# Mutating a minibinder against a NifU family Fe-S cluster assembly protein

The target is the SUF system NifU family Fe-S cluster assembly protein from Chloroflexota.

Target sequence: MLGSGLDDLYQEVVMDHGSNPRNMNRLNDPDSTAHGFNPFCGDIVDVDLILNREGNDIEIISDIGFHGKGCAISLASASMMTEAVEGQSVNQANKIFADFHSMVTNKNVSLDNYNNLGDLEVLSGVANYPTRIKCALLGWHTLIAALKRDTNTVKTE

Starting binder sequence: HEQKLSKEELEEIRKILFEAMMPHPPGEELKEKFAAIARKLGKAAGKSQEEVERYLAEEPFSAEAFAFIYNLYRRFAQ

Structure prediction before any mutation:
């Protein structure tokens, strides 16, 4: 799956996000918070959102933070998630998640089908490791729960 | 005093680090490979053996241990 050159760069990006996560902080007075748990490896994540309306009642994710404990893959994915969805509408965040979910759950998909993922494409290799798919999705499922304002703990089953 | 690592050594270390990001309990072979590169990087970076072994004692490959070793790798890969 991974080759030299471009794939090596992708590995470095993933490792950097896992080691130096962006937006790994709790927000003051968030509009929504959700808690996620991966029972397979014990990872936990909290996602905090500040949501604002802009014109025509479109909700925008104006700030996002996360805090968690777990594996470097779950932290890397959450870190990259925060960069991908900050400043986006809720509808766009859901579209990004649907494409990301499809990418990491389907072994035979062309990356040409995921034009809106940007840097998230570096996580495409996760599809080859079924036990790692849950790690990569934990933060995203937790984000979706926060967007729905669901207070139940999210599990990556 | 830091010492140089060859391009081939750094590429092998990077591959092992990337494998170690997978939190599913690693097999003993991967644990041994990770410990070996951690000790190599620590020695090359002038870190004490005690400091490196403290991170290696964590269970399983914690995000903190991974971040410590990855950041040592970055010092040589730049």

All structures here are computed models, and all effects on binding are predicted from them rather than measured.

## Round 1: Arg14Met/His24Leu/Pro26Ala/Ile37Ala

Arg14Met/His24Leu/Pro26Ala/Ile37Ala is predicted to impair binding. In the binder's first helix, Arg14 forms a salt bridge with target Asp8 and a hydrogen bond with target Gln11. Methionine still packs there but makes neither bond, a plausible cost when nothing replaces them. Binder Leu24 keeps histidine's contact with target Phe40, while binder positions 26 and 37 make no lasting contact. The starting design remains the parent.

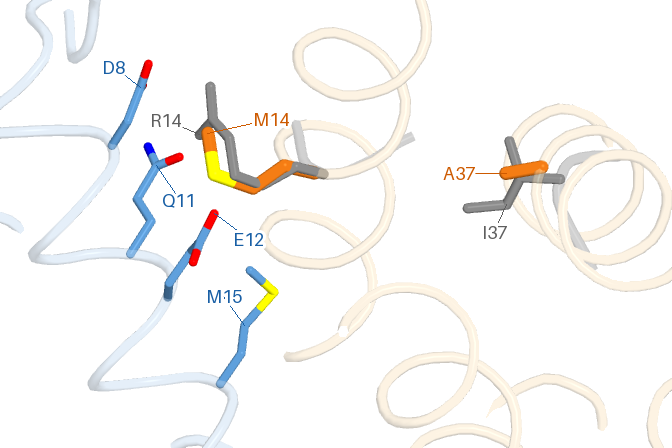
Arg14Met and Ile37Ala, with old side chains in gray, new ones in orange, and target Asp8, Gln11, Glu12 and Met15 in blue. Only one of the repeated predictions is pictured each time, with dashes for its possible hydrogen bonds; only those that persist from model to model count as bonds in the text.

## Round 2: His24Asn/Ala63Lys/Phe66Ile/Asn71Ile

Together, His24Asn/Ala63Lys/Phe66Ile/Asn71Ile is predicted to impair binding severely. In the parent's fourth helix, Phe66 lies against target Met15 and Ala72, and Asn71 hydrogen-bonds to target Asn20. Isoleucine offers neither a flat ring nor a polar group, which may matter, but the variant cannot be placed reliably on the target.

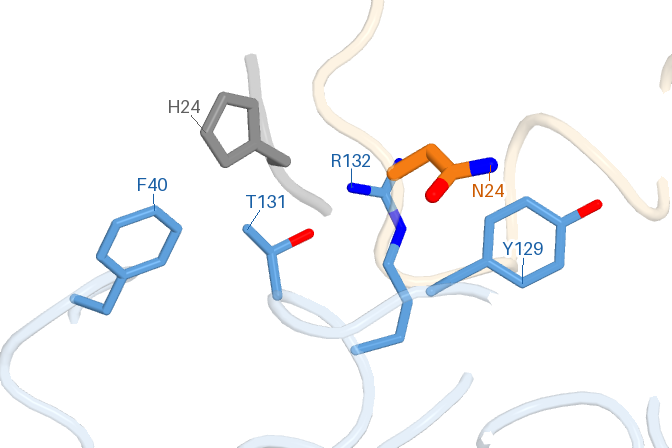
His24Asn laid onto the parent's pose, with target Phe40, Tyr129, Thr131 and Arg132.

## Round 3: Phe18Tyr

The single mutation Phe18Tyr is predicted to improve binding. In the binder's first helix, tyrosine covers the same target residues as phenylalanine: Gln11, Val14 and Met15. Binder His24 also gains contact with target Arg132. The added hydroxyl may suit a partly polar patch, though no new hydrogen bond appears to explain the gain. This variant becomes the parent.

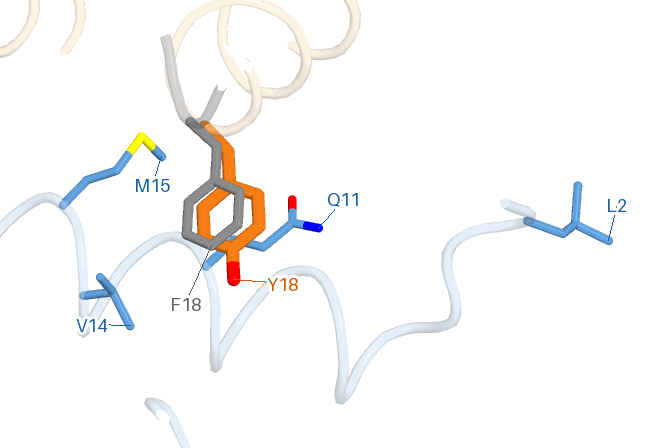
Phe18Tyr with target Gln11, Val14 and Met15.

## Round 4: Arg14Ser/Met21Phe/Met22Gln/Asn71Tyr

Arg14Ser/Met21Phe/Met22Gln/Asn71Tyr is predicted to impair binding greatly, and yields no trustworthy pose. The parent's Met21 nestles among target Val14, Met15, Ala72 and Ile73, and its Met22 meets target Ile73 and Tyr129. A rigid ring and a polar amide may suit this hydrophobic surface less well than flexible methionines, although the other two mutations could contribute.

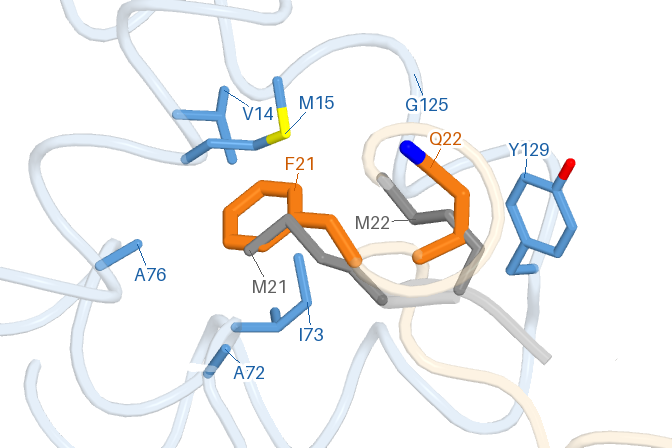
Met21Phe and Met22Gln laid onto the parent's pose, with target Val14, Met15, Ala72, Ile73 and Tyr129.

## Round 5: Glu11Gln/Arg14Met/Tyr70Arg/Arg74Lys

The combination Glu11Gln/Arg14Met/Tyr70Arg/Arg74Lys is predicted to impair binding sharply. Binder Arg70 gains salt bridges to target Glu12 and Asp16. However, binder Met14 gives up arginine's bonds to target Asp8 and Gln11, and the binder's own Gln11 supplies no substitute. Binder Lys74 loses the bridge to target Asp16, and binder Tyr73 stops packing against target Glu12. The new charge pairs apparently cannot offset these losses.

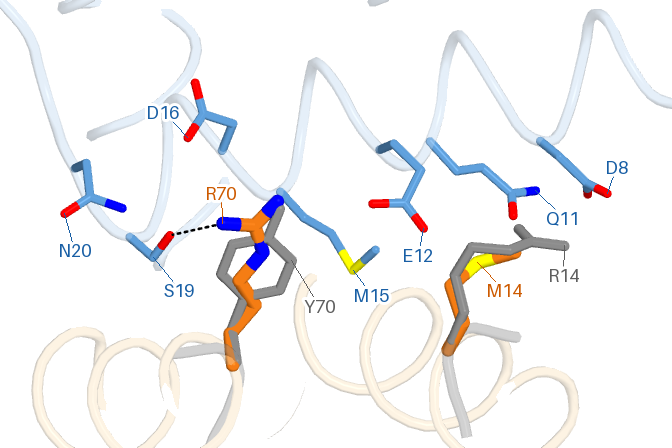
Tyr70Arg and Arg14Met with target Asp8, Glu12, Met15, Asp16 and Ser19.

## Round 6: Glu11Phe/Ala63Glu/Phe66Leu

Introducing Glu11Phe/Ala63Glu/Phe66Leu is predicted to impair binding by a wide margin. The parent's small Ala63 sits against target Cys71, where a longer, charged glutamate may fit poorly. Binder Leu66 also lacks the ring that covers target Met15 and Ala72. Both explanations are tentative because the variant's placement is uncertain.

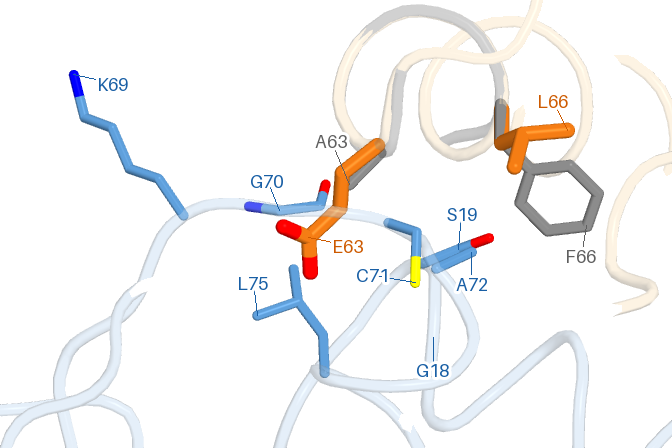
Ala63Glu and Phe66Leu laid onto the parent's pose, with target Gly70, Cys71, Ala72 and Leu75.

## Round 7: Phe66Gly/Tyr70Ala/Asn71Glu/Tyr73Gln

Phe66Gly/Tyr70Ala/Asn71Glu/Tyr73Gln is predicted to impair binding heavily, leaving no dependable model of the complex. It strips three rings from the binder's fourth helix, including Tyr70, which spans target Met15, Asp16 and Ser19. Both of the removed tyrosines hydrogen-bond to target Glu12 in the parent. Smaller side chains probably leave this surface uncovered, and glycine tends to destabilize helices.

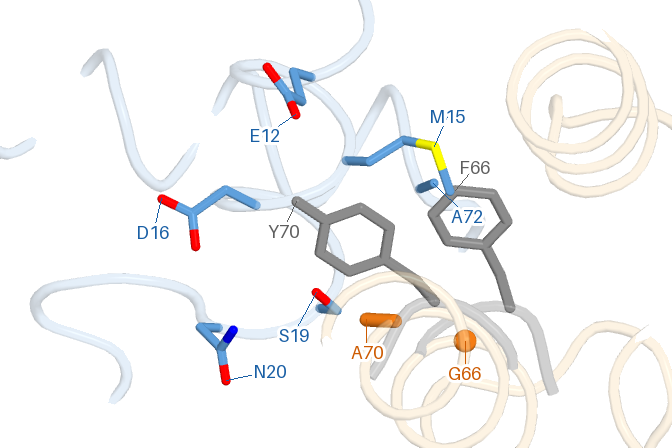
Tyr70Ala and Phe66Gly with target Glu12, Met15, Asp16, Ser19 and Ala72.

## Round 8: Met22Ser/Phe66Met/Tyr70Asp

The set Met22Ser/Phe66Met/Tyr70Asp is predicted to impair binding strongly. No convincing pose emerges, so the parent's contacts are the only guide. Binder Ser22 is probably too short to span target Ile73 and Tyr129, and binder Asp70 would bring negative charge close to target Glu12 and Asp16.

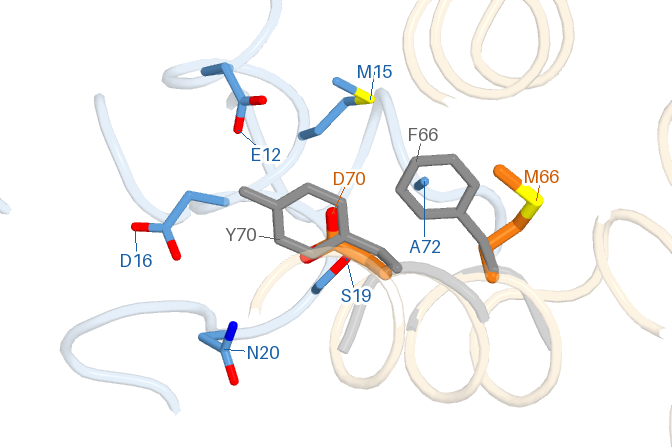
Tyr70Asp and Phe66Met laid onto the parent's pose, with target Glu12, Met15, Asp16 and Ala72.

## Round 9: Arg14Tyr/Met21Leu/His24Pro/Tyr70Lys

Arg14Tyr/Met21Leu/His24Pro/Tyr70Lys is predicted to impair binding severely, and the binder's position is unresolved. The mutations remove the charge paired with target Asp8 and the ring lying across target Met15 and Ser19. Branched leucine may also fit the hydrophobic patch differently from methionine, while proline constrains the binder's loop. These effects cannot be separated.

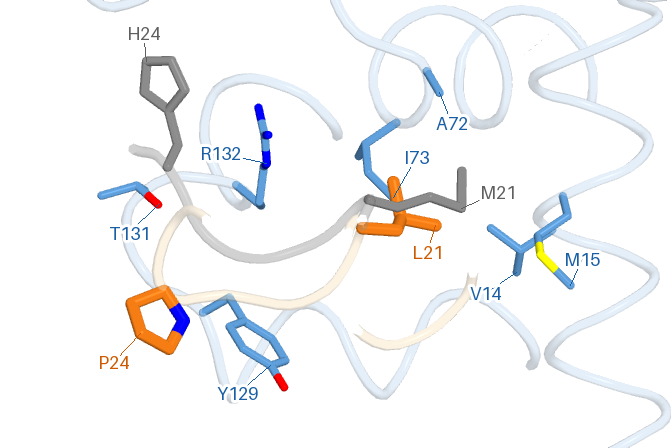
Met21Leu and His24Pro laid onto the parent's pose, with target Val14, Met15, Ile73 and Arg132.

## Round 10: Glu11Arg

On its own, Glu11Arg is predicted to leave binding about the same. In the binder's first helix, Glu11 sits near the like-charged target Asp8, and arginine turns that pairing into a salt bridge. The bridge may add little because binder Arg14 already engages the same aspartate. The mutation is not carried forward from this round.

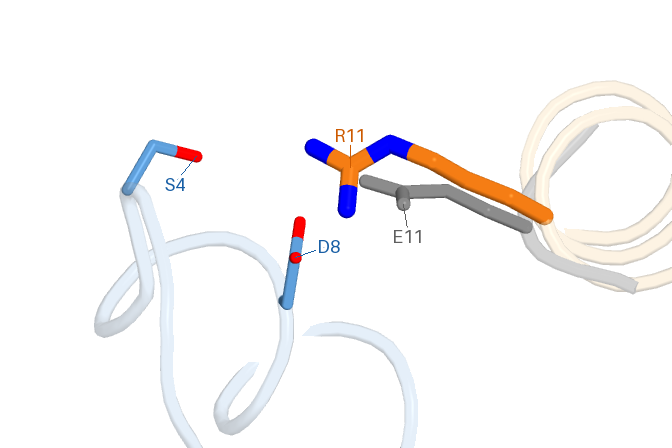
Glu11Arg with target Ser4 and Asp8.

## Round 11: Met22Asn/Tyr70Val/Asn71Ser

Making Met22Asn/Tyr70Val/Asn71Ser is predicted to impair binding. Binder Asn22 gains a hydrogen bond to target Thr131 but loses contact with target Tyr129. Binder Val70 reaches only target Ser19, and binder Ser71 drops the bond to target Asn20. Backbone hydrogen bonds are both gained and lost elsewhere, so the reduced reach of the side chains is a likely cost.

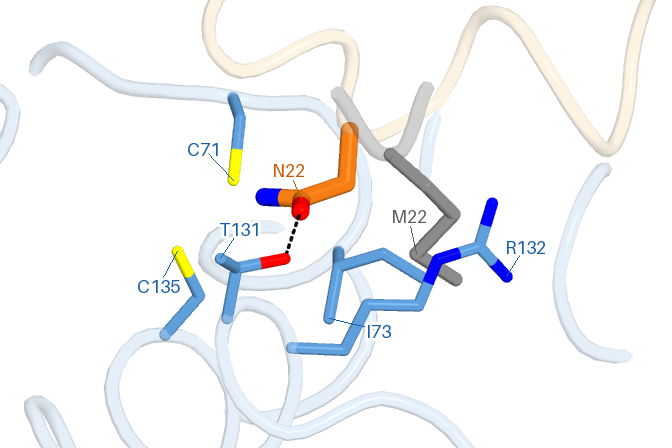
Met22Asn, with the parent laid onto the new pose, beside target Ile73, Thr131 and Arg132.

## Round 12: Pro23Asn/His24Gly/Ile69Ala

Pro23Asn/His24Gly/Ile69Ala is predicted to improve binding. In the binder's loop, Asn23 keeps the backbone hydrogen bond to target Arg132 and adds packing against target Tyr129, while Gly24 gives up histidine's packing against target Phe40 and Arg132. Binder Met22 now reaches target Val126, although binder Tyr18 loses target Val14.

A more flexible loop may let the end of the helix settle better, but no mutation is isolated, including that at binder position 69, which has no lasting contact either way. All three enter the parent.

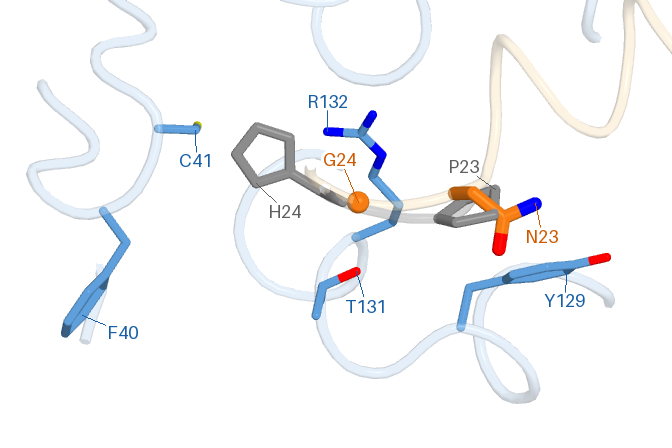
His24Gly and Pro23Asn with target Phe40, Tyr129, Thr131 and Arg132.

## Round 13: Arg14Val/Leu17Phe/Glu64Gln/Tyr73Leu

Against the new parent, Arg14Val/Leu17Phe/Glu64Gln/Tyr73Leu is predicted to impair binding greatly. Binder Val14 and Leu73 both touch target Leu2, replacing polar bonds to target Asp8, Gln11 and Glu12. Binder Phe17 only grazes target Met15, as leucine does, and binder position 64 stays unengaged. Hydrophobic contact seems a poor trade for pairing with the target's acidic helix.

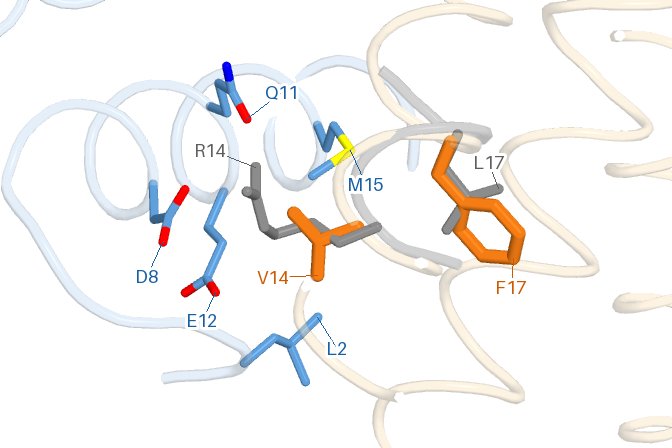
Arg14Val and Leu17Phe with target Leu2, Asp8, Gln11, Glu12 and Met15.

## Round 14: Arg14Leu/Phe66Val/Tyr73Phe/Arg74Lys

Arg14Leu/Phe66Val/Tyr73Phe/Arg74Lys is predicted to impair binding sharply. Binder Lys74 preserves the salt bridge to target Asp16, but binder Leu14 cannot bond to target Asp8 or Gln11, and binder Val66 hardly reaches target Met15. Lacking a hydroxyl, binder Phe73 leaves target Glu12 for Leu2. Lost packing and lost polar bonds probably both contribute.

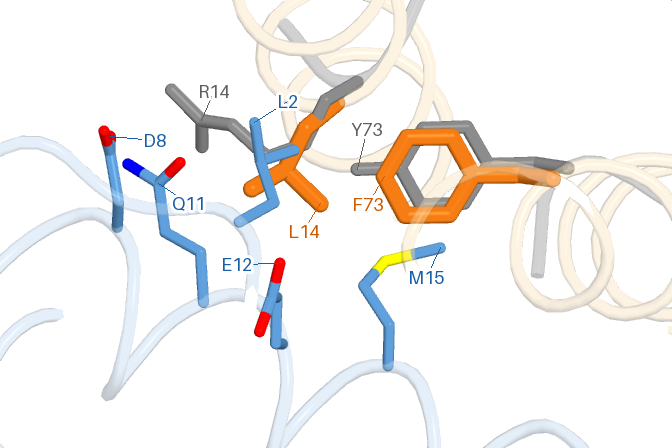
Arg14Leu and Tyr73Phe with target Leu2, Asp8, Gln11 and Glu12.

## Round 15: Glu11Arg/Arg14Met/Pro25Glu/Ala63Gln

The combination Glu11Arg/Arg14Met/Pro25Glu/Ala63Gln is predicted to improve binding. Binder Arg11 takes over the salt bridge to target Asp8, while binder Met14 packs along target Asp8, Glu12 and Met15. This handover may explain why methionine is tolerated here, whereas rounds 1 and 5 offer no replacement charge.

In the binder's loop, Glu25 gains contact with target Thr131. Where alanine only brushes the surface, binder Gln63 hydrogen-bonds to the backbone of target Gly18 and rests on target Ala72 and Leu75. Either could add to the gain, which comes despite binder Tyr70 losing a hydrogen bond to target Glu12. All four mutations pass into the parent.

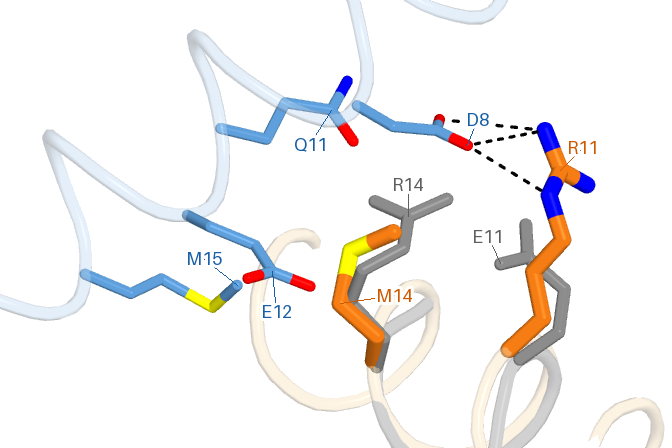
Arg14Met and Glu11Arg with target Asp8, Gln11, Glu12 and Met15.

## Round 16: Met21Val/Glu64Lys/Tyr73Lys/Arg74Met

Met21Val/Glu64Lys/Tyr73Lys/Arg74Met is predicted to impair binding heavily, with no reliable pose to inspect. Valine is probably too short to fill binder Met21's place among target Val14, Met15, Ala72 and Ile73. Binder Lys64 would also approach the like-charged target Lys69, and binder Lys73 removes a ring that lies against target Glu12.

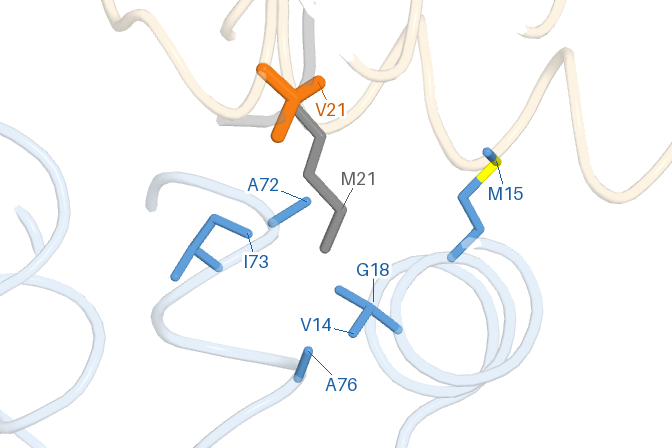
Met21Val with target Val14, Met15, Ala72 and Ile73.

## Round 17: Asn23Gln/Phe66Met/Ala67Glu/Tyr70Phe

Introducing Asn23Gln/Phe66Met/Ala67Glu/Tyr70Phe is predicted to impair binding strongly. Binder Gln23 keeps the backbone bond to target Arg132, so the trouble probably lies in the binder's fourth helix. There, Phe70 retains its packing but loses the bond to target Glu12's backbone, Met66 only skims target Met15, and Glu67 loses target Ser19. Binder Gln63 also loses its hydrogen bond and packing.

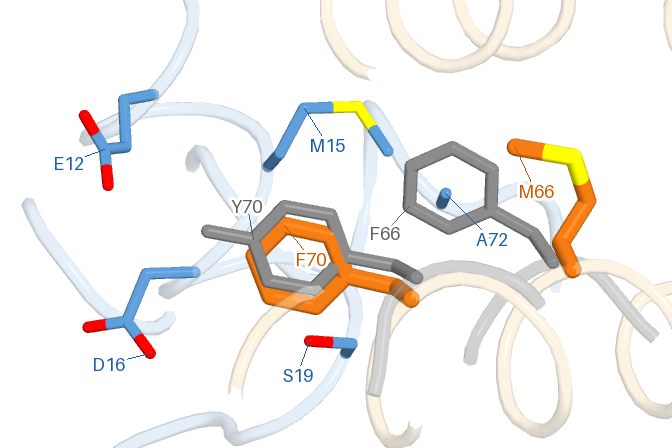
Tyr70Phe and Phe66Met with target Glu12, Met15, Asp16, Ser19 and Ala72.

## Round 18: Glu19Arg/Ala67Val/Tyr70His

Glu19Arg/Ala67Val/Tyr70His is predicted to impair binding by a wide margin. Binder Arg19 loses glutamate's hydrogen bond to target Tyr129. Binder Val67 still touches target Ser19, and binder His70 bonds to that serine but leaves target Glu12 and Asp16. The pose shifts, and binder Met21 and Asn71 lose their bonds to target Arg132 and Asn20, respectively, suggesting a cost spread across the interface. The parent stands.

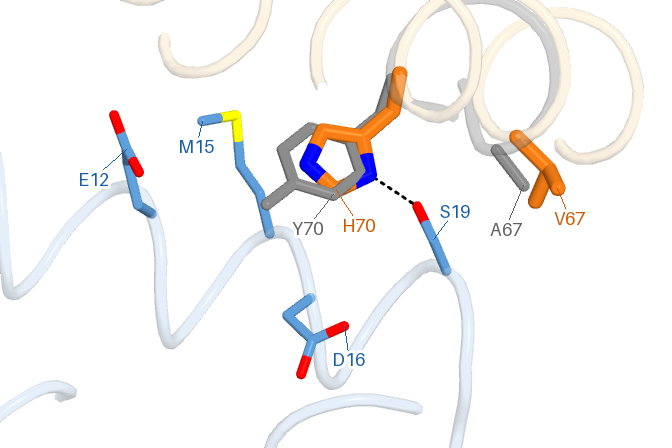
Tyr70His and Ala67Val with target Glu12, Met15, Asp16 and Ser19.

## Glu11Arg/Arg14Met/Phe18Tyr/Pro23Asn/His24Gly/Pro25Glu/Ala63Gln/Ile69Ala

The best design is the round 15 variant, which also carries the mutations of rounds 3 and 12. Together they are predicted to improve binding greatly over the start, and the interface is modelled with confidence.

Final binder sequence: HEQKLSKEELREIMKILYEAMMNGEPGEELKEKFAAIARKLGKAAGKSQEEVERYLAEEPFSQEAFAFAYNLYRRFAQ

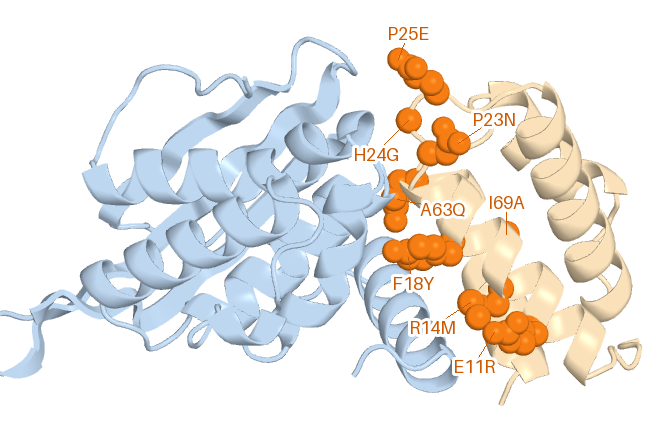
The final complex, with the target in pale blue, the binder in pale orange, and side chains that differ from the start as orange spheres.

## What this target wants from a binder

The predictions favor hydrophobic cover around target Met15, Ala72 and Ile73, supplied by flexible methionines at binder positions 21 and 22 and rings at 18, 66 and 70. Tyrosine is favored at 18, the only gain traced to a single mutation. Binder Tyr70 and Tyr73 combine packing with hydrogen bonds to target Glu12, and binder Asn71 bonds to target Asn20.

Near target Asp8, the models favor positive charge. Binder Arg11 and the unmutated Lys15 provide it in the final design, which appears to free position 14 for methionine. The favored binder also has an Asn23, Gly24 and Glu25 loop along target Thr131 and Arg132, and a neutral, polar Gln63 reaching the backbone of target Gly18.

The predictions argue against leaving target Asp8 unpaired, replacing binder Met21 or Met22, or exchanging the rings at binder positions 66, 70 and 73 for small or charged side chains. These warnings come from combined mutations, so they point to contacts worth preserving without establishing the cost of losing any one.